# Single and paired edits to a minibinder against an acylphosphatase

The target is an acylphosphatase from Lachnospiraceae.

Target sequence: MTIRRYYKVYGEVQAVGFRHFSKVVADEYHLTGYVRNEYDGSVTIEVQGEEDIVRNFLEEVEKVSYHIEISRFSWENLAICSQETSFSIL

Starting binder sequence: MLTAEERVVAAAERIRSNNRDELLAIPIGDSAVFEADGLTVEVERDEDLPNFFRVRPSPNLYYEFRLRPQ

A model of the two together, with the target as the first chain:
């Protein structure tokens, strides 16, 4: 089942390759969406694709690098965007 | 003035700070009820991320925090 999820992520998540590795993981699993650094040091993600991968997306990204450490995050399910074809670093 | 969602997040952070042993006693995938800041908050231990604990500030919003074992 295809789902779309919003994540807002805090921790050691800026300047540690988090956006790059988010794109790598998203592309590997054919996910669409975006990742963006925020001025408060958090990272915003919307990610869409296969439910099991989307639910585990943050863990998959954190596994890629010792430098990434997620301490807290919020999330919500969103309506899918059927015209989205890529995952973008913003 | 904090929104209802922000009050639940703040209460969750107080529970994180004050209730480490009780949180770690929650079985993976189970929940327990806590009181903080005048709120009753259900905290679930994430079945996929067993060092993360989840609260639900509103029907569509979830908030999770990590609690390191040491």
């Amino acid at each position: 089942m295809t789902i779309r999820r919003y994540y807002k992520v805090y921790g050691e998540v800026q300047a540690v390759g988090f956006r790059h590795f988010s794109k790598v993981v998203a592309d590997e699993y054919h996910l669409t969406g975006y990742v963006r650094n925020e001025y408060d040091g958090s990272v915003t993600i919307e990610v869409q694709g296969e439910e099991d991968i989307v639910r585990n997306f943050l863990e998959e990204v954190e596994k890629v690098s010792y430098h990434i450490e997620i301490s807290r995050f919020s999330w919500e399910n969103l309506a899918i965007c059927s015209q989205e074809t890529s995952f973008s670093i913003l | 003035m904090l929104t209802a969602e922000e009050r639940v997040v703040a209460a969750a952070e107080r529970i994180r700070s004050n209730n480490r042993d009780e949180l770690l006693a929650i079985p993976i995938g189970d929940s327990a009820v806590f009181e903080a800041d005048g709120l009753t908050v259900e905290v679930e231990r994430d079945e996929d991320l067993p060092n993360f604990f989840r609260v639900r500030p509103s029907p569509n919003l979830y908030y999770e925090f990590r609690l390191r074992p040491q």

All complexes described here are computer models, and the binding outcomes drawn from them are predictions rather than measurements.

## Glu64 to Arg

Predicted binding after editing binder Glu64 to Arg is much weaker. In the starting design, which is the first baseline, Glu64 lies on strand 4 and pairs backbone to backbone with target Phe73. It also packs against target Phe73 and Trp75 and hydrogen bonds to the latter. The mutant has no reliable docked position, possibly because the longer, positive side chain cannot accept that hydrogen bond.

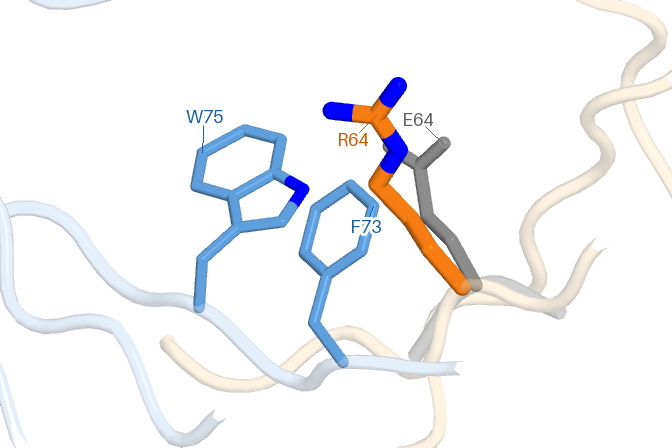
Binder Glu64 to Arg, overlaid on the baseline pose near target Phe73 and Trp75, with the old side chain gray, the new one orange and target residues blue. Throughout, dashed lines are the polar contacts of just the one model drawn; only those that persist from model to model count as bonds in the text.

## Tyr63 to Asn

When binder Tyr63 to Asn is modeled, the complex is greatly destabilized. Tyr63, also on strand 4, rests against target Arg72, and aromatic rings generally pair well with arginine. Asn offers no comparable surface, which may be why the mutant cannot be placed with confidence.

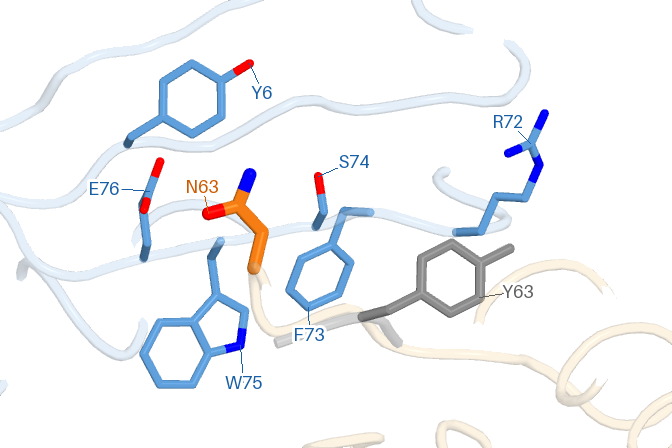
Binder Tyr63 to Asn, overlaid on the baseline pose near target Arg72, Phe73 and Ser74.

## Tyr63 to Leu and Glu64 to Tyr

The mutant combining binder Tyr63 to Leu and Glu64 to Tyr is predicted to bind far less tightly than the baseline. It gives up both the ring against target Arg72 and the carboxylate beside target Trp75. Its docking is uncertain, and this mutant alone cannot apportion the loss.

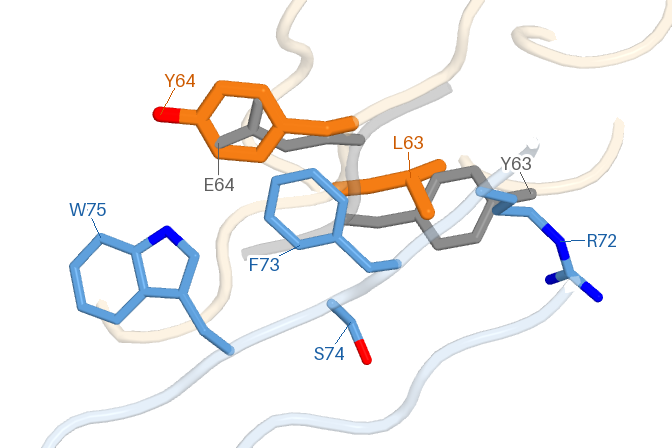
Binder Tyr63 to Leu and Glu64 to Tyr, with target Arg72, Phe73, Ser74 and Trp75.

## Tyr63 to Phe

For predicted binding, binder Tyr63 to Phe is strongly detrimental. Only the hydroxyl is removed, yet no dependable binding mode remains. A ring against target Arg72 is evidently insufficient, and the polar tip probably matters too.

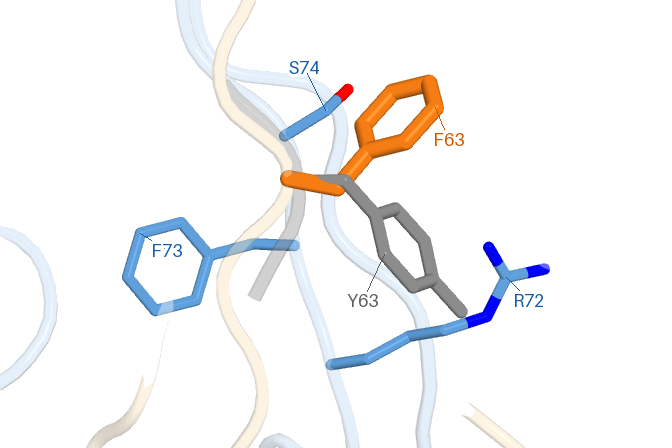
Binder Tyr63 to Phe, with target Arg72, Phe73 and Ser74.

## Glu64 to Tyr

With binder Glu64 to Tyr, the modeled association deteriorates. Tyr keeps the backbone pairing and the packing on target Phe73 and Trp75, but loses the hydrogen bond to Trp75. Salt bridges from binder Asp48 to target Arg55 and binder Arg68 to target Glu69 also disappear. New contacts, including a hydrogen bond from binder Tyr63 to target Arg72, apparently do not compensate. Because this mutant still docks, Leu63 probably contributed to the earlier pair's larger loss.

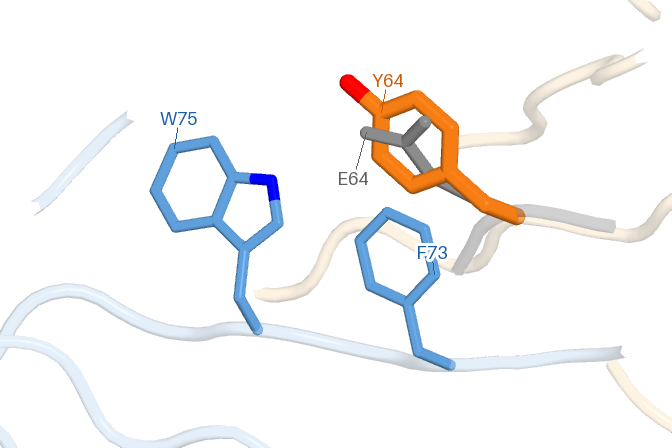
Binder Glu64 to Tyr, with target Phe73 and Trp75.

## Tyr63 to Thr

With binder Tyr63 to Thr in place, the design falls far below the baseline in the predictions and has no trustworthy pose. Thr has a hydroxyl, but is probably too short to reproduce the contact of Tyr with target Arg72.

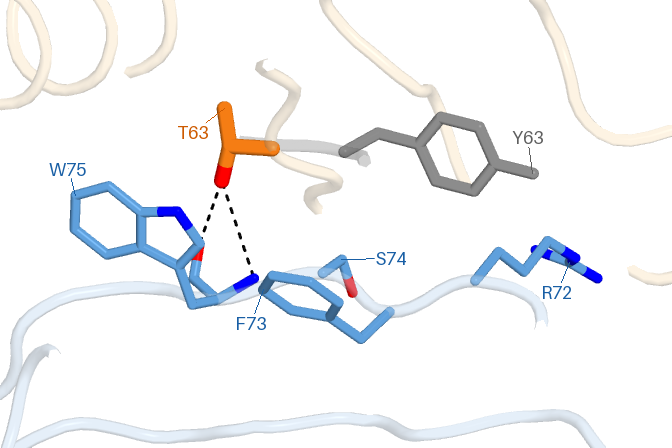
Binder Tyr63 to Thr, with target Arg72, Phe73, Ser74 and Trp75.

## Leu49 to Ile and Asn60 to Met

Computed binding after editing binder Leu49 to Ile and Asn60 to Met is much weaker. Both are loop residues: Leu49 packs against target Glu59 and Phe73, while Asn60 only grazes target Trp75, Glu76 and Asn77. The mutant does not dock convincingly, so neither altered branching nor lost polarity can be singled out.

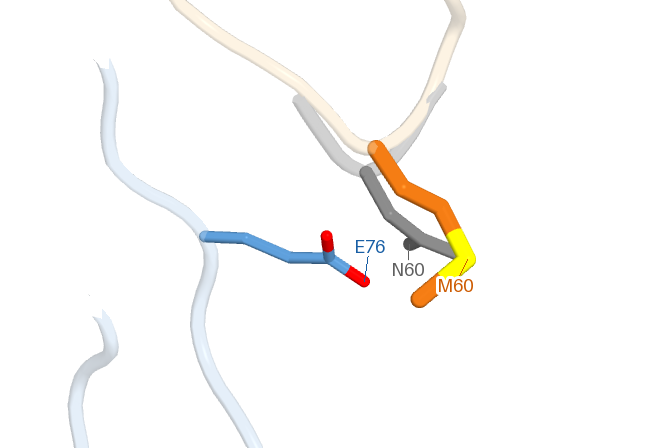
Binder Asn60 to Met, with target Glu76.

## Arg54 to Leu and Glu64 to Ser

Modeling binder Arg54 to Leu together with Glu64 to Ser greatly destabilizes the complex. On strand 3, Leu54 packs against target Trp75, which Arg54 only brushed. Ser64 keeps its contacts with target Phe73 but neither packs against nor hydrogen bonds to Trp75. That loss fits the other results at position 64, although the edits are not separated.

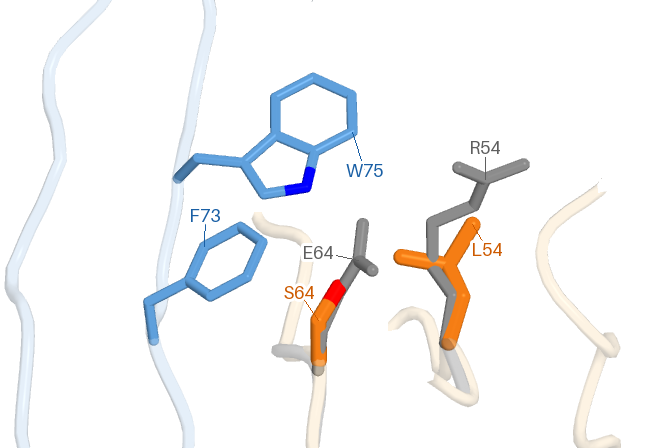
Binder Arg54 to Leu and Glu64 to Ser, with target Phe73 and Trp75.

## Tyr62 to His

The binder Tyr62 to His mutant is expected to bind more tightly than the baseline. Both residues pair through the strand 4 backbone with target Trp75 and pack against it, and the salt bridge from binder Arg68 to target Glu69 is lost. The contacts therefore do not explain the gain, though a smaller polar ring may fit better. This mutant becomes the baseline.

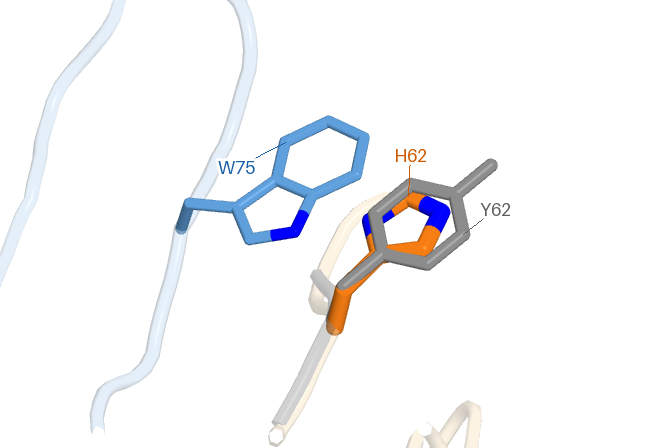
Binder Tyr62 to His, with target Trp75.

## Val33 to Ala

In the model, binder Val33 to Ala is highly detrimental to binding. This strand 1 position makes no lasting target contact with either residue. Binder Leu49 nevertheless leaves target Glu59, and binder Phe52 leaves target Ile70, while polar contacts form with target Arg72 and Glu69. The smaller side chain may loosen the fold that supports the contact loop.

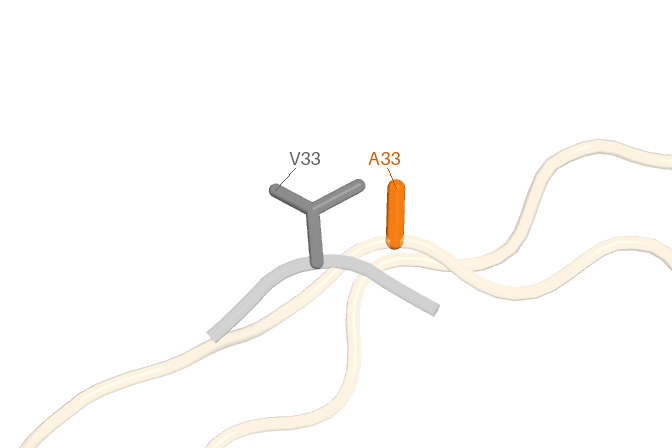
Binder Val33 to Ala, with no target residue near enough to draw.

## Leu61 to Phe

With binder Leu61 to Phe, the predicted association deteriorates sharply. Leu61, in the loop before strand 4, only skims the target, whereas Phe packs against target Ser74 and Glu76. Polar contacts also form with target Arg72 and Asn77. However, binder Leu49 loses target Glu59, and binder Phe52 loses target Ile70 and Phe73. On this baseline, the local gain seems to cost packing elsewhere.

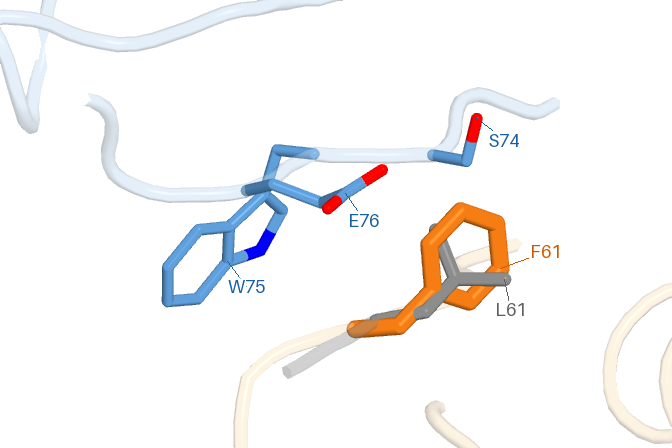
Binder Leu61 to Phe, with target Ser74, Trp75 and Glu76.

## Asp21 to Pro

Carrying Asp21 to Pro, the binder is predicted to underperform the baseline by a wide margin. Neither residue at this helix 2 position holds a target contact, but binder Phe52 loses its packing on target Ile70. Proline restricts the backbone and may disturb the helix, suggesting an indirect effect.

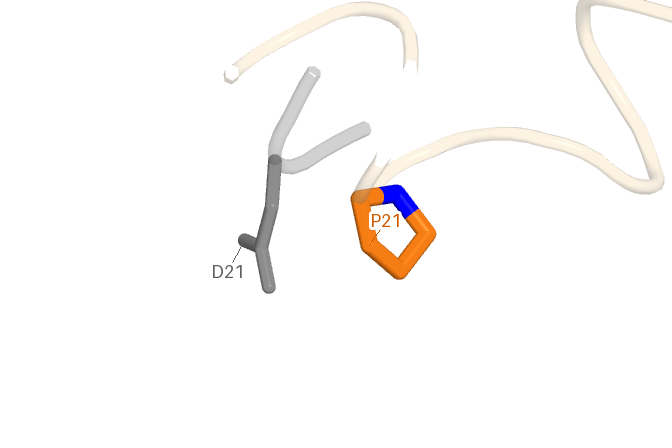
Binder Asp21 to Pro, with no target residue within drawing range.

## Phe52 to Met and His62 to Phe

Modeled binding after editing binder Phe52 to Met and His62 to Phe is much weaker. Met52 keeps the loop's contact with target Phe73 but not Ile70, while Phe62 contacts target Trp75 as His did. Packing of binder Leu49 on target Glu59 and binder Arg66 on target Ser71 is also lost. Either edit could contribute.

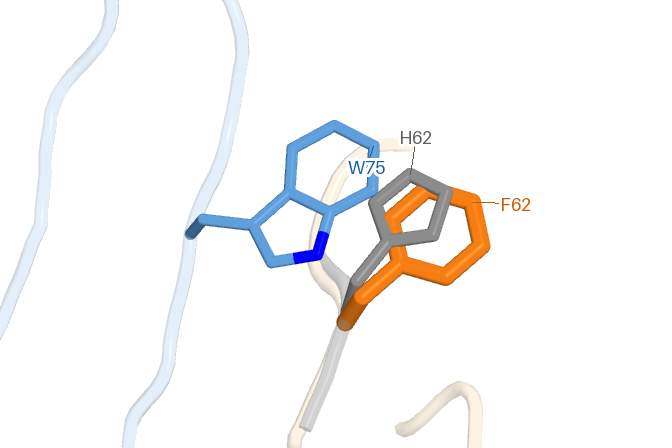
Binder His62 to Phe, with target Trp75.

## Tyr63 to Trp

When binder Tyr63 to Trp is modeled, the complex is destabilized. The larger ring retains target Arg72 and reaches target Tyr10 and Ser74, and binder Glu13 gains a salt bridge to that arginine. These added contacts do not explain the decline. Trp does preserve docking, unlike the other replacements here, consistent with a preference for a ring bearing a polar group.

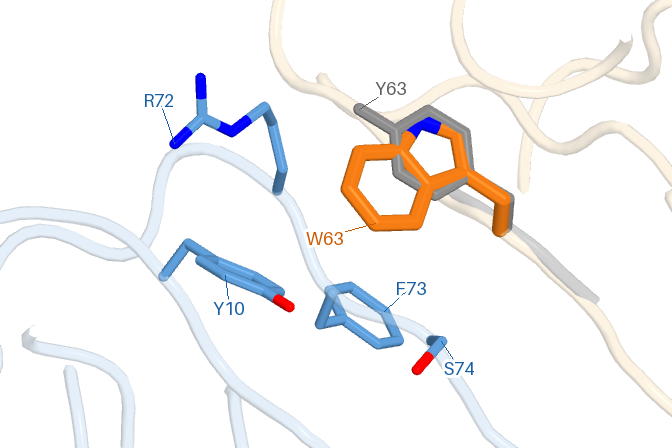
Binder Tyr63 to Trp, with target Tyr10, Arg72, Phe73 and Ser74.

## Arg16 to Ala and Phe52 to Met

The mutant with binder Arg16 to Ala and Phe52 to Met is computed to bind less tightly than the baseline. Ala16, on helix 1, removes a positive charge near target Arg72, which gains a salt bridge with binder Glu13. It also removes a hydrogen bond to the backbone of target Ser71. Met52 again misses target Ile70, and packing on target Glu59 and Ser71 again disappears. The recurrence suggests that Met52 causes those packing losses, though it is never tested alone.

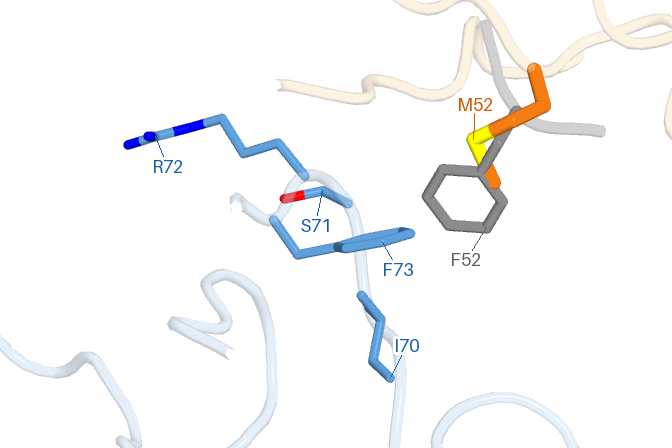
Binder Phe52 to Met, with target Ile70, Ser71, Arg72 and Phe73.

## Asn51 to Gly

For predicted binding, binder Asn51 to Gly is strongly beneficial. Neither residue at this loop position has a persistent target contact. Binder Tyr63 gains a hydrogen bond to target Arg72, while binder Phe52 and Arg66 lose packing on target Ile70 and Ser71, respectively. These shifts hardly account for so large a gain; glycine may relieve strain in the loop. This mutant becomes the baseline.

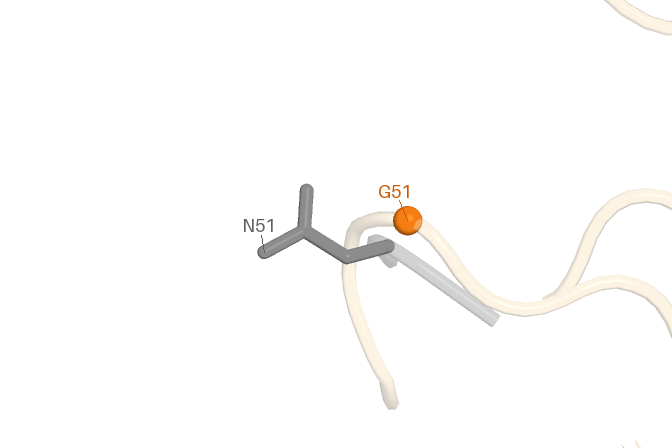
Binder Asn51 to Gly, with no target residue close enough to show.

## Leu61 to Lys

With binder Leu61 to Lys, the modeled association holds about level. Lys packs against target Glu76 without forming a salt bridge, despite their opposite charges, and binder Phe52 regains target Ile70. The edit is not carried forward.

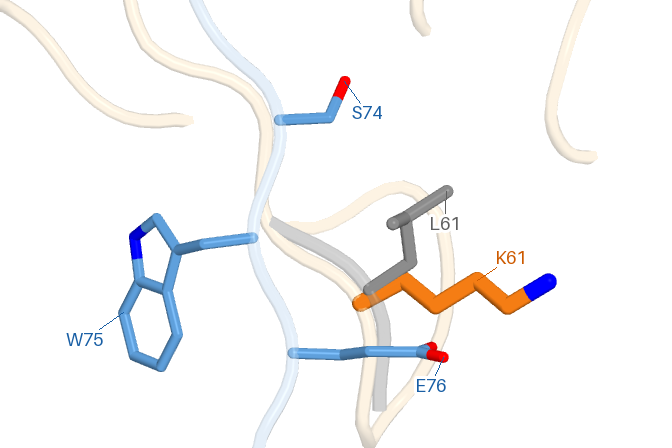
Binder Leu61 to Lys, with target Ser74, Trp75 and Glu76.

## Leu49 to Met and Leu61 to Phe

With Leu49 to Met and Leu61 to Phe in place, the binder is predicted to outperform the baseline. Binder Leu49 packs only on target Phe73 in this baseline, whereas the longer, flexible Met also reaches Leu58 and Glu59 on the target helix. Binder Phe61 again packs against target Ser74 and Glu76. Binder Pro50, Phe52 and Arg16 gain contacts with target Glu59, Ile70 and Ser71, respectively, while binder Tyr63 loses its hydrogen bond.

Phe61 was costly earlier, so Met49, Gly51 or both may let the binder accommodate it. The gain belongs to the pair, and both edits are kept.

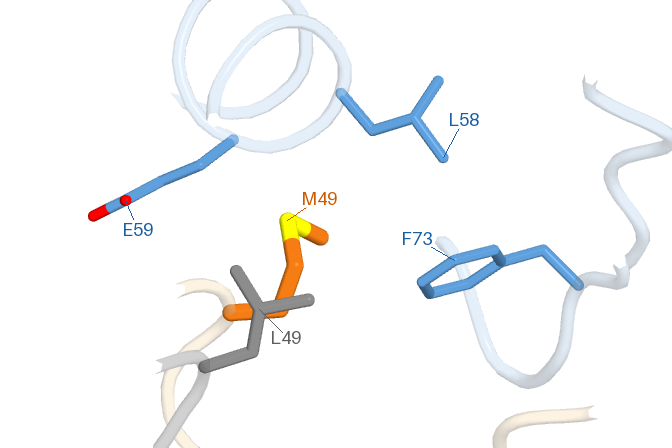
Binder Leu49 to Met, with target Leu58, Glu59 and Phe73.

## Final design

The best design carries Leu49 to Met, Asn51 to Gly, Leu61 to Phe and Tyr62 to His. Its interface is modeled with confidence, and its predicted binding is far stronger than that of the starting design.

Final binder sequence: MLTAEERVVAAAERIRSNNRDELLAIPIGDSAVFEADGLTVEVERDEDMPGFFRVRPSPNFHYEFRLRPQ

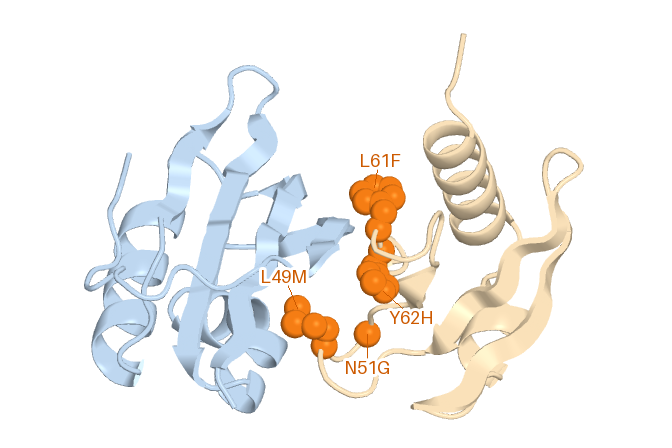
The whole final complex, with the target pale blue, the binder pale orange and side chains that differ from the start as orange spheres.

## What the predictions favor

The predictions favor a binder strand that pairs with the target strand, with binder positions 62, 64 and 66 bonding to the backbones of target Trp75, Phe73 and Ser71. Along the binder strand, they prefer the compact polar ring of His at 62, Tyr at 63 against target Arg72, and Glu at 64 to pack against and hydrogen bond to target Trp75. Binder Arg66 and Asp48, neither of which is varied, supply salt bridges to target Glu62 and Arg55.

In the binder's contact loop, the favored arrangement is Gly51 between hydrophobic side chains: Met49 against target Leu58, Glu59 and Phe73, and Phe52 against target Ile70 and Phe73. Binder Phe61 is favored only in the design that also has Met49 and Gly51.

The models argue against replacing binder Tyr63 or Glu64, against the combinations containing binder Met52, and against binder Ala33 and Pro21, which lie away from the target but may unsettle the fold. Added contacts alone do not ensure better predicted binding, especially when packing on target Glu59, Ile70 and Phe73 is lost in exchange.